User: This 92-residue minibinder is designed against a bacterial MerR family transcriptional regulator. How does it sit?

Target: MTKQQHRIEITTLCRHYQVERTFFSLLSDIGLIETITIQDSLYVDETDIRLIDKIIRLHRELNINPEGIDVIINLLDRIDDLEQQLTASQNRLGLYENN

Starting binder: SDEREEIMERFRRLKEELIDKADPDSPLGIQIRITLASIYYVITINNNPEAREDAREHMIRIMEDALRRTDDPDVREMVRQQARLLGLELDD

Predicted starting complex, target first:
């Protein structure tokens, strides 16, 4: 079970999403994703694929540059947390287990 | 589950559900509204250069109104942190 079996080369992602390699380099430079260089090739961890898909969709659907995507992702994470807090608050009121 | 759902469709659904469920004057209601408004602001300024100044003024008014609605120090700090994240200066 080597670490290399859990990584995907950036060129594969470039072909799949039809984006240039420089897009991923910029994401790495701003710290939104982590890349690993192995023998002059760039890789990402397979567990980051969901994040990358979200980033690409944001970029395409909203026409937002990577810096704006970073802000949007932060805001979406916050709204998810607030949704969980709202649900937890409503559950503590016992609205669904009234016996 | 929600993996294939479009981000904007998920956001729109959350906006409709969360805004209707949360008391606008409660700590959670204020935080939800500020966060959703901030998302629209970022989208607007990236896509509509002509609207950037109006969007900035509108977002500032939303944040300042939120600060008037609550004395909760954690909520007030969140609003100020959000303004800093967006590069906005509030009068408070």
């Amino acid at each position: 079970m080597t670490k290399q079996q859990h990584r995907i080369e950036i060129t594969t992602l470039c072909r799949h999403y039809q984006v240039e390699r420089t897009f991923f380099s910029l994401l790495s430079d701003i710290g939104l994703i982590e890349t690993i260089t192995i023998q002059d090739s760039l890789y990402v961890d397979e567990t980051d694929i969901r994040l990358i898909d979200k980033i690409i969709r944001l970029h395409r659907e909203l026409n937002i540059n990577p810096e704006g995507i970073d802000v949007i992702i932060n805001l979406l994470d916050r709204i998810d947390d607030l949704e969980q807090q709202l649900t937890a608050s409503q559950n503590r009121l016992g609205l669904y287990e009234n016996n | 589950s929600d993996e294939r759902e479009e981000i904007m469709e998920r956001f729109r659904r959350l906006k409709e559900e969360l805004i209707d469920k949360a008391d606008p004057d409660s700590p959670l209601g204020i935080q939800i509204r500020i966060t959703l408004a901030s998302i629209y602001y970022v989208i607007t300024i990236n896509n509509n250069p002509e609207a950037r100044e109006d969007a900035r003024e509108h977002m500032i008014r939303i944040m300042e109104d939120a600060l008037r609605r609550t004395d909760d120090p954690d909520v007030r700090e969140m609003v100020r942190q959000q303004a800093r994240l967006l590069g906005l200066e509030l009068d408070d």

Advisor: Binder helices 1, 2 and 4 cover a largely hydrophobic target surface running from L58 to L86. Binder R10 forms a salt bridge with target D80, and binder Q82 hydrogen-bonds to target R78. All structures and binding effects here are computed predictions, not laboratory measurements.

User: What happens with the binder mutations L28F and S38V? L28 lies against target L82, Q85 and L86, and S38 against target L75.

Advisor: The variant underperforms the start badly in silico. It has no reliable pose, and either larger side chain could be responsible.

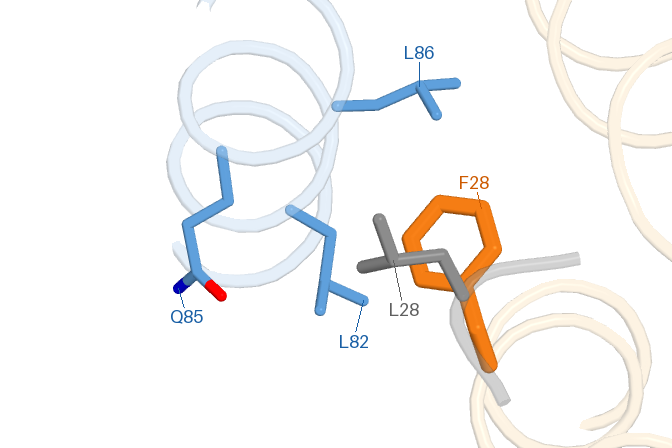
L28F beside target L82, Q85 and L86, with the old side chain gray, the new one orange and target residues blue. Throughout, dashed lines are the polar contacts of just the one model drawn; the text counts only contacts that most of the models share.

User: And I32L with I60V? I32 meets target L82, while I60, in helix 3, has no steady target contact.

Advisor: The calculation disfavors the pair. The binder cannot be placed with confidence, so contacts offer no explanation.

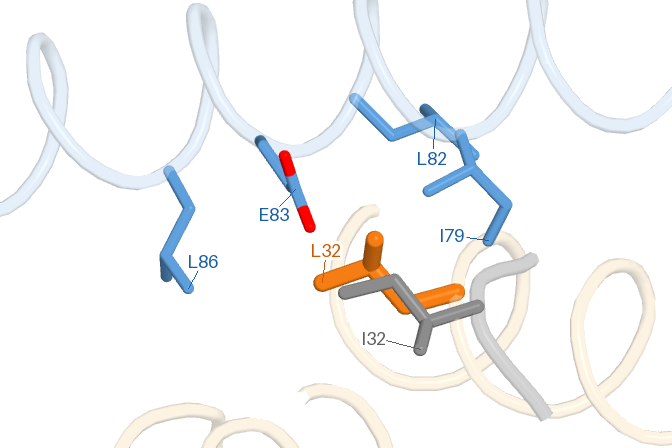
I32L with target I79, L82, E83 and L86.

User: What about I7V and I39L, whose original residues touch target L58 and L75 respectively?

Advisor: This variant underperforms in silico, with an uncertain pose. Both mutations preserve hydrophobicity, so shape may matter at one site or both.

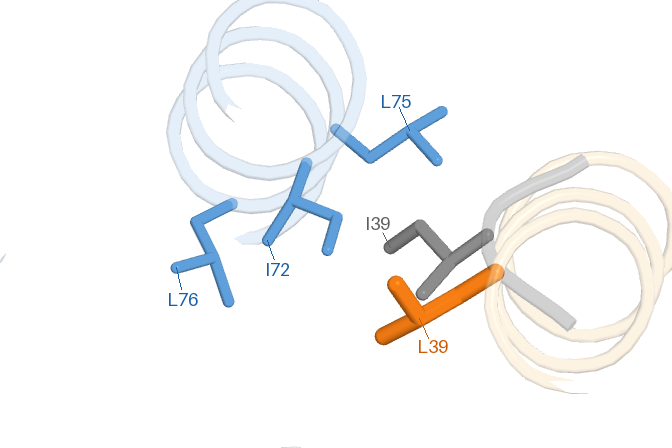
I39L with target I72, L75 and L76.

User: Suppose I7, against target L58, changes through I7L, alongside N47F. N47 hydrogen-bonds to the backbone of target L62.

Advisor: That is disfavored, and no dependable pose emerges. Phenylalanine cannot make a side-chain hydrogen bond like asparagine's, though I7L may also contribute.

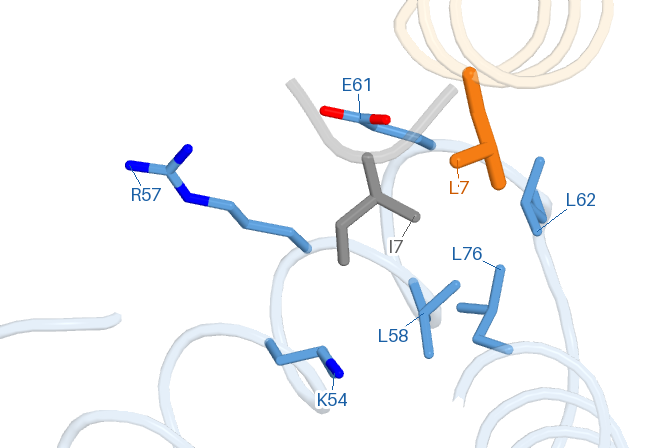
I7L overlaid on the earlier pose, near target L58, E61 and L62.

User: T35 nestles among target L75, R78 and I79. How does T35V fare with N47V, at the hydrogen bond to target L62?

Advisor: It underperforms by a wide margin in silico, leaving the placement unresolved. Both mutations remove polar groups, and either loss could matter.

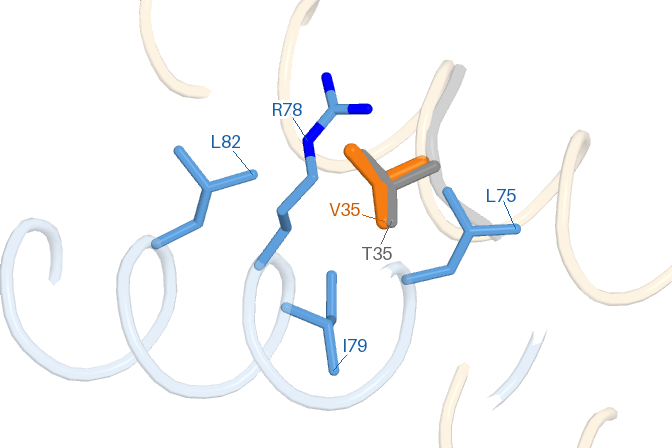
T35V with target L75, R78, I79 and L82.

User: What does I7V do alone, at the contact with target L58?

Advisor: It outperforms the start in silico and becomes the running best. V7 rests against target E61 and makes a backbone hydrogen bond to it, perhaps because the shorter side chain lets helix 1 settle differently. This points to I39L as the liability in their earlier pairing.

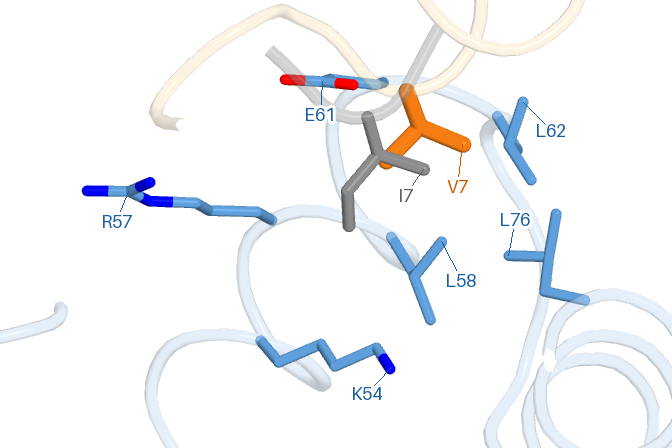
I7V with target R57, L58, E61 and L62.

User: Building on that, what about A22L? A22 is a loop residue touching target L86.

Advisor: The calculation strongly disfavors it here. There is no trustworthy pose, and the contacts do not say why.

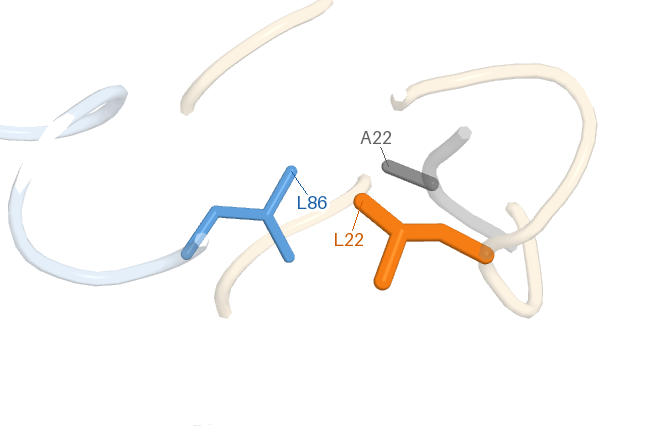
A22L beside target L86.

User: And V7L with Q82M? V7 contacts target E61, while binder Q82 touches target L75 and hydrogen-bonds to R78.

Advisor: The variant heavily underperforms the running best in silico, with no settled pose. It lengthens residue 7 and removes the amide that bonds to target R78, two plausible costs.

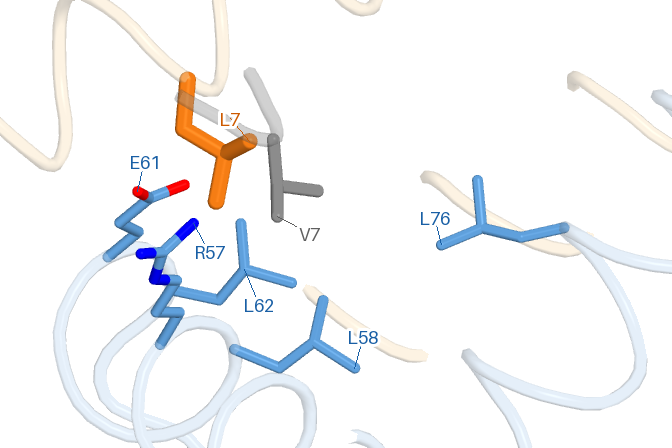
V7L overlaid on the earlier pose, near target L58, E61 and L62.

User: N46 lies against target I64, and N47 bonds to the backbone of target L62. What do N46D and N47D do?

Advisor: They are strongly disfavored, and the pose is uncertain. Aspartate cannot ordinarily donate a hydrogen bond to a backbone carbonyl, and two adjacent negative charges may be costly to bury.

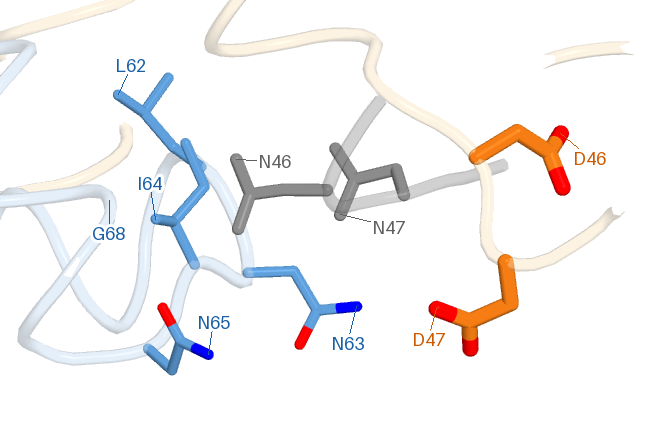
N46D and N47D overlaid on the earlier pose, near target L62, N63, I64 and N65.

User: How about S1Y with L28F? S1 has no lasting target contact, and L28 meets target L82, Q85 and L86.

Advisor: This underperforms in silico. Y1 stays free, and F28 keeps target L82 and L86 but loses Q85. Binder L18 and L36 leave target I79, although L14 reaches it and the N-terminal end gains contacts. The ring may shift how the helices sit.

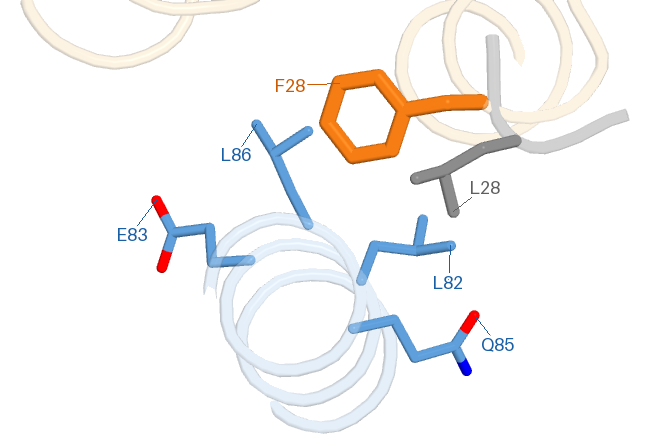
L28F with target L82, E83, Q85 and L86.

User: And L28F with Q31D, where both original residues touch target L82?

Advisor: The calculation disfavors it by a large margin and gives no reliable pose. A charge beside that leucine may be costly, though L28F is now common to several losing variants.

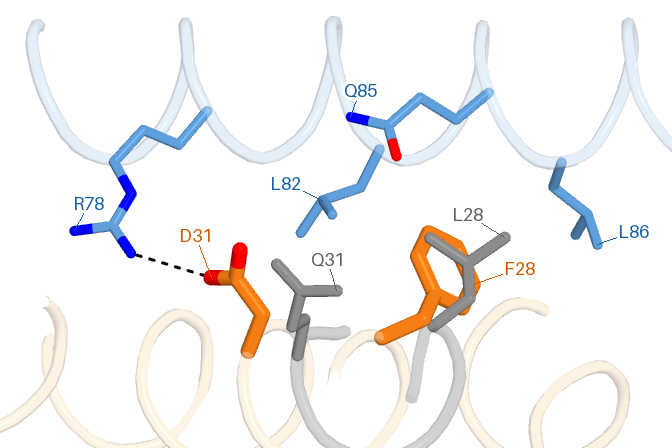
L28F and Q31D with target R78, L82, Q85 and L86.

User: E6 only grazes target E61. What does E6L do?

Advisor: It is about level with the running best in silico and is not kept. L6 makes no steady target contact, which may explain the indifference.

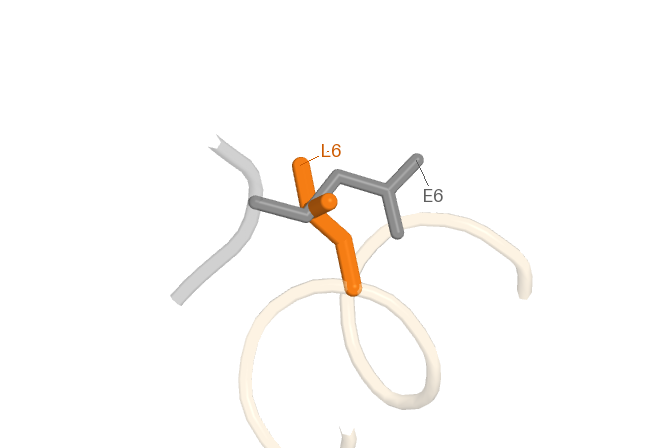
E6L, with the old binder overlaid on the new pose and no target residue near enough to draw.

User: What of I32L with N46Q? I32 now touches target I79 and L82, and N46 touches target I64.

Advisor: The pair is favored by the calculation and joins I7V in the running best. Q46 keeps target I64 and hydrogen-bonds to both the backbone and side chain of N65, while binder N47 gains a bond to target N63. L32 only brushes its partners, and binder L18 loses target I79. Glutamine's longer reach is a plausible cause, but neither mutation is tested alone.

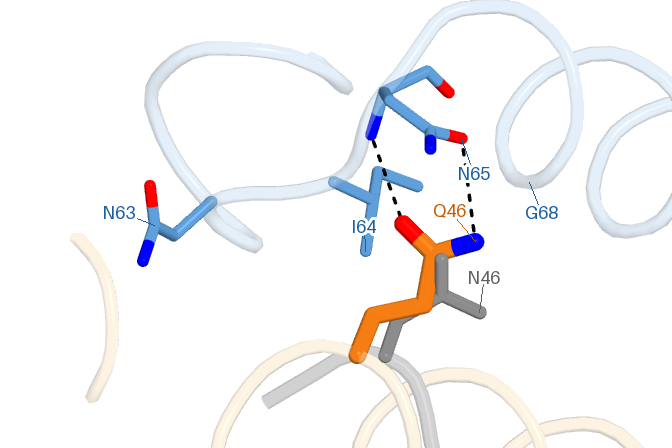
N46Q with target N63, I64, N65 and G68.

User: L18 rests on target E83, and Q31 on target L82. How do L18Q and Q31M fare?

Advisor: They underperform in silico. M31 keeps target L82, but Q18 only skims E83 and L86, and binder M78 loses target R78. Weaker hydrophobic packing at position 18 may be responsible.

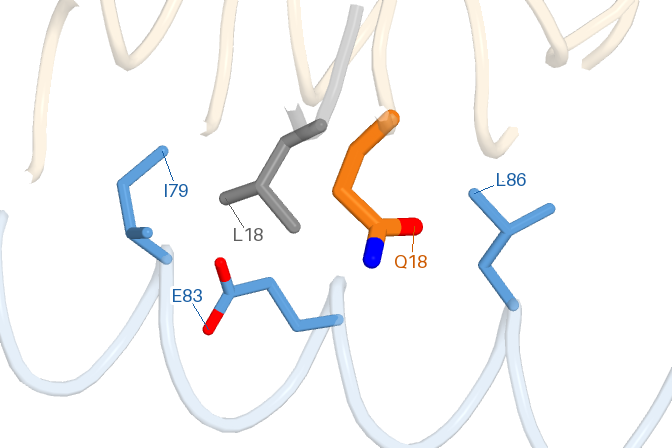
L18Q with target I79, E83 and L86.

User: And E6L together with A22L? Neither original residue holds a steady target contact in the running best.

Advisor: This variant outperforms in silico, so both mutations are carried forward. L22 and binder L18 now meet target L86, while L6 lightly touches target R57 and E61. Binder V7 gains target L58, and Q82 gains target L75. Covering L86 may help, but A22L alone lost heavily on an earlier design, so any benefit seems to depend on the surrounding sequence.

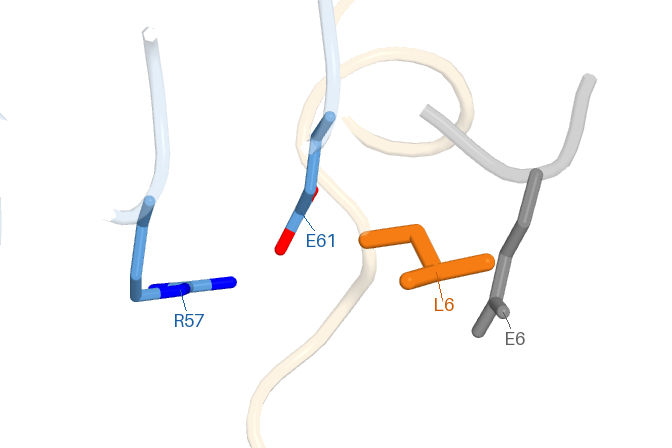
E6L near target R57 and E61, with the old binder overlaid on the new pose.

User: In helix 4, Q82 touches target L75 and bonds to R78, while binder L86 grazes target V71 and L75. What about Q82W with L86Y?

Advisor: The calculation strongly disfavors them. W82 keeps target L75 but loses the bond to R78, Y86 stays marginal, and binder L85 loses target L75. The rings probably add bulk without improving the fit.

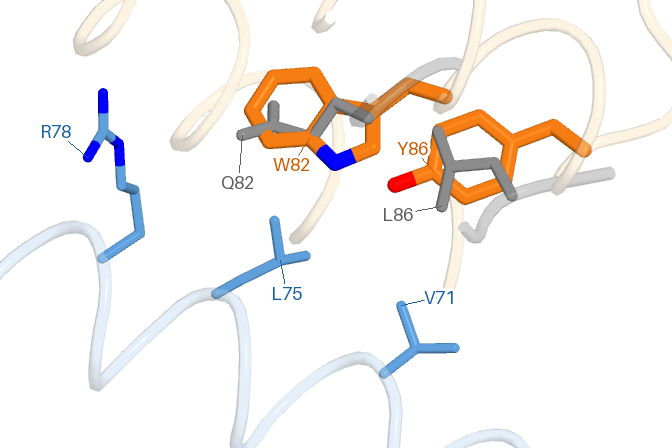
Q82W and L86Y with target V71, L75 and R78.

User: And V7A with L85F? V7 contacts target L58, E61 and L62, and binder L85 contacts target V71, N74 and L75.

Advisor: The variant underperforms in silico. F85 keeps the same partners and binder L6 leans onto target E61, but A7 retains only its backbone hydrogen bond to E61. Alanine may be too small to fill the site.

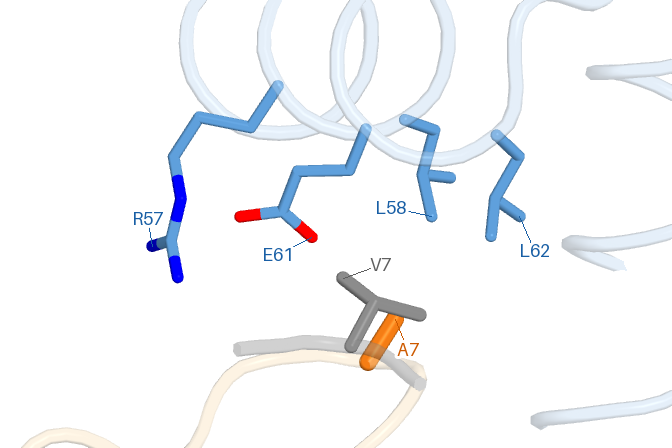
V7A with target R57, L58, E61 and L62.

User: L28 now meets target Q85 and L86, and V42 meets target I72. What do L28M and V42S do?

Advisor: They are disfavored by a wide margin. M28 trades target L86 for L82, and S42 lets go of target I72. Binder M78 and Q82 also lose their hold on target R78, and V7 its packing against target E61. Uncovering I72 could loosen the interface, though L28M may share the blame.

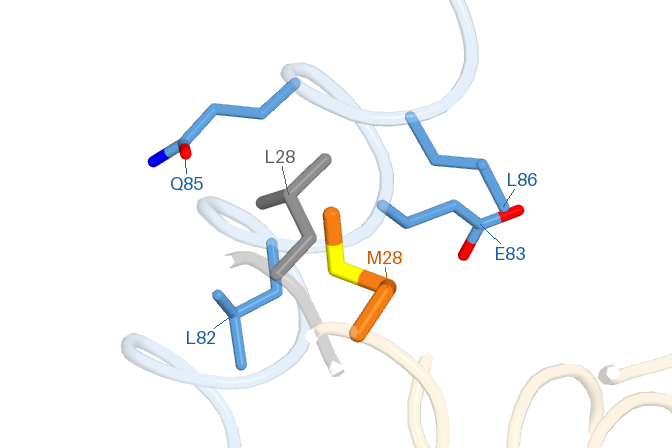
L28M with target L82, E83, Q85 and L86.

User: What about M8F and S38A, at the contacts with target L62 and L75 respectively?

Advisor: The calculation finds little difference, and the running best stays. Both new residues keep those partners, suggesting some tolerance, although binder Q82 loses its bond to target R78.

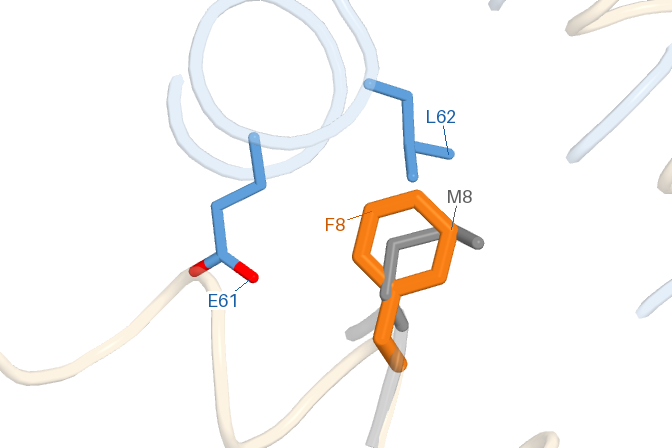
M8F with target E61 and L62.

User: Which design is best overall?

Advisor: The one carrying E6L, I7V, A22L, I32L and N46Q. It far outperforms the start in silico, and its predicted interface is confident.

Final binder: SDERELVMERFRRLKEELIDKLDPDSPLGIQLRITLASIYYVITIQNNPEAREDAREHMIRIMEDALRRTDDPDVREMVRQQARLLGLELDD

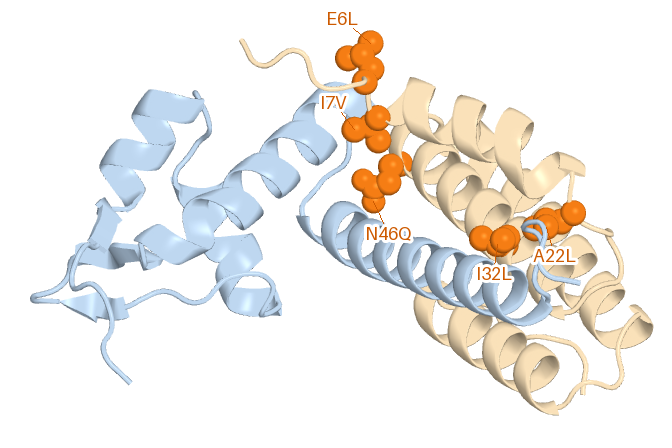
The final complex, with the target pale blue, the binder pale orange and side chains that differ from the start as orange spheres.

User: What does this target want from a binder?

Advisor: The predictions favor a long, mostly aliphatic contact surface. Binder V7 suits target L58, E61 and L62, with valine preferred to isoleucine in a direct comparison. Binder T35, a small residue at 38, I39 and V42 cover target I72 through I79, with L85 alongside on target V71 and L75. Leucines at binder 18, 22 and 28 surround target L86, though L22 depends on context.

They also favor neutral amides at the polar sites: binder Q46 and N47 for the target's L62 to N65 stretch, and Q82 for target R78, although that bond can be lost at little apparent cost. Binder R10 keeps its salt bridge to target D80.

The calculation disfavors variants with aromatics at binder 28, 47 or 82, aspartates at 31, 46 and 47, leucine at 39, leucine or alanine at 7, or polar replacements at 18 and 42. These all come from paired mutations, so each individual warning is tentative.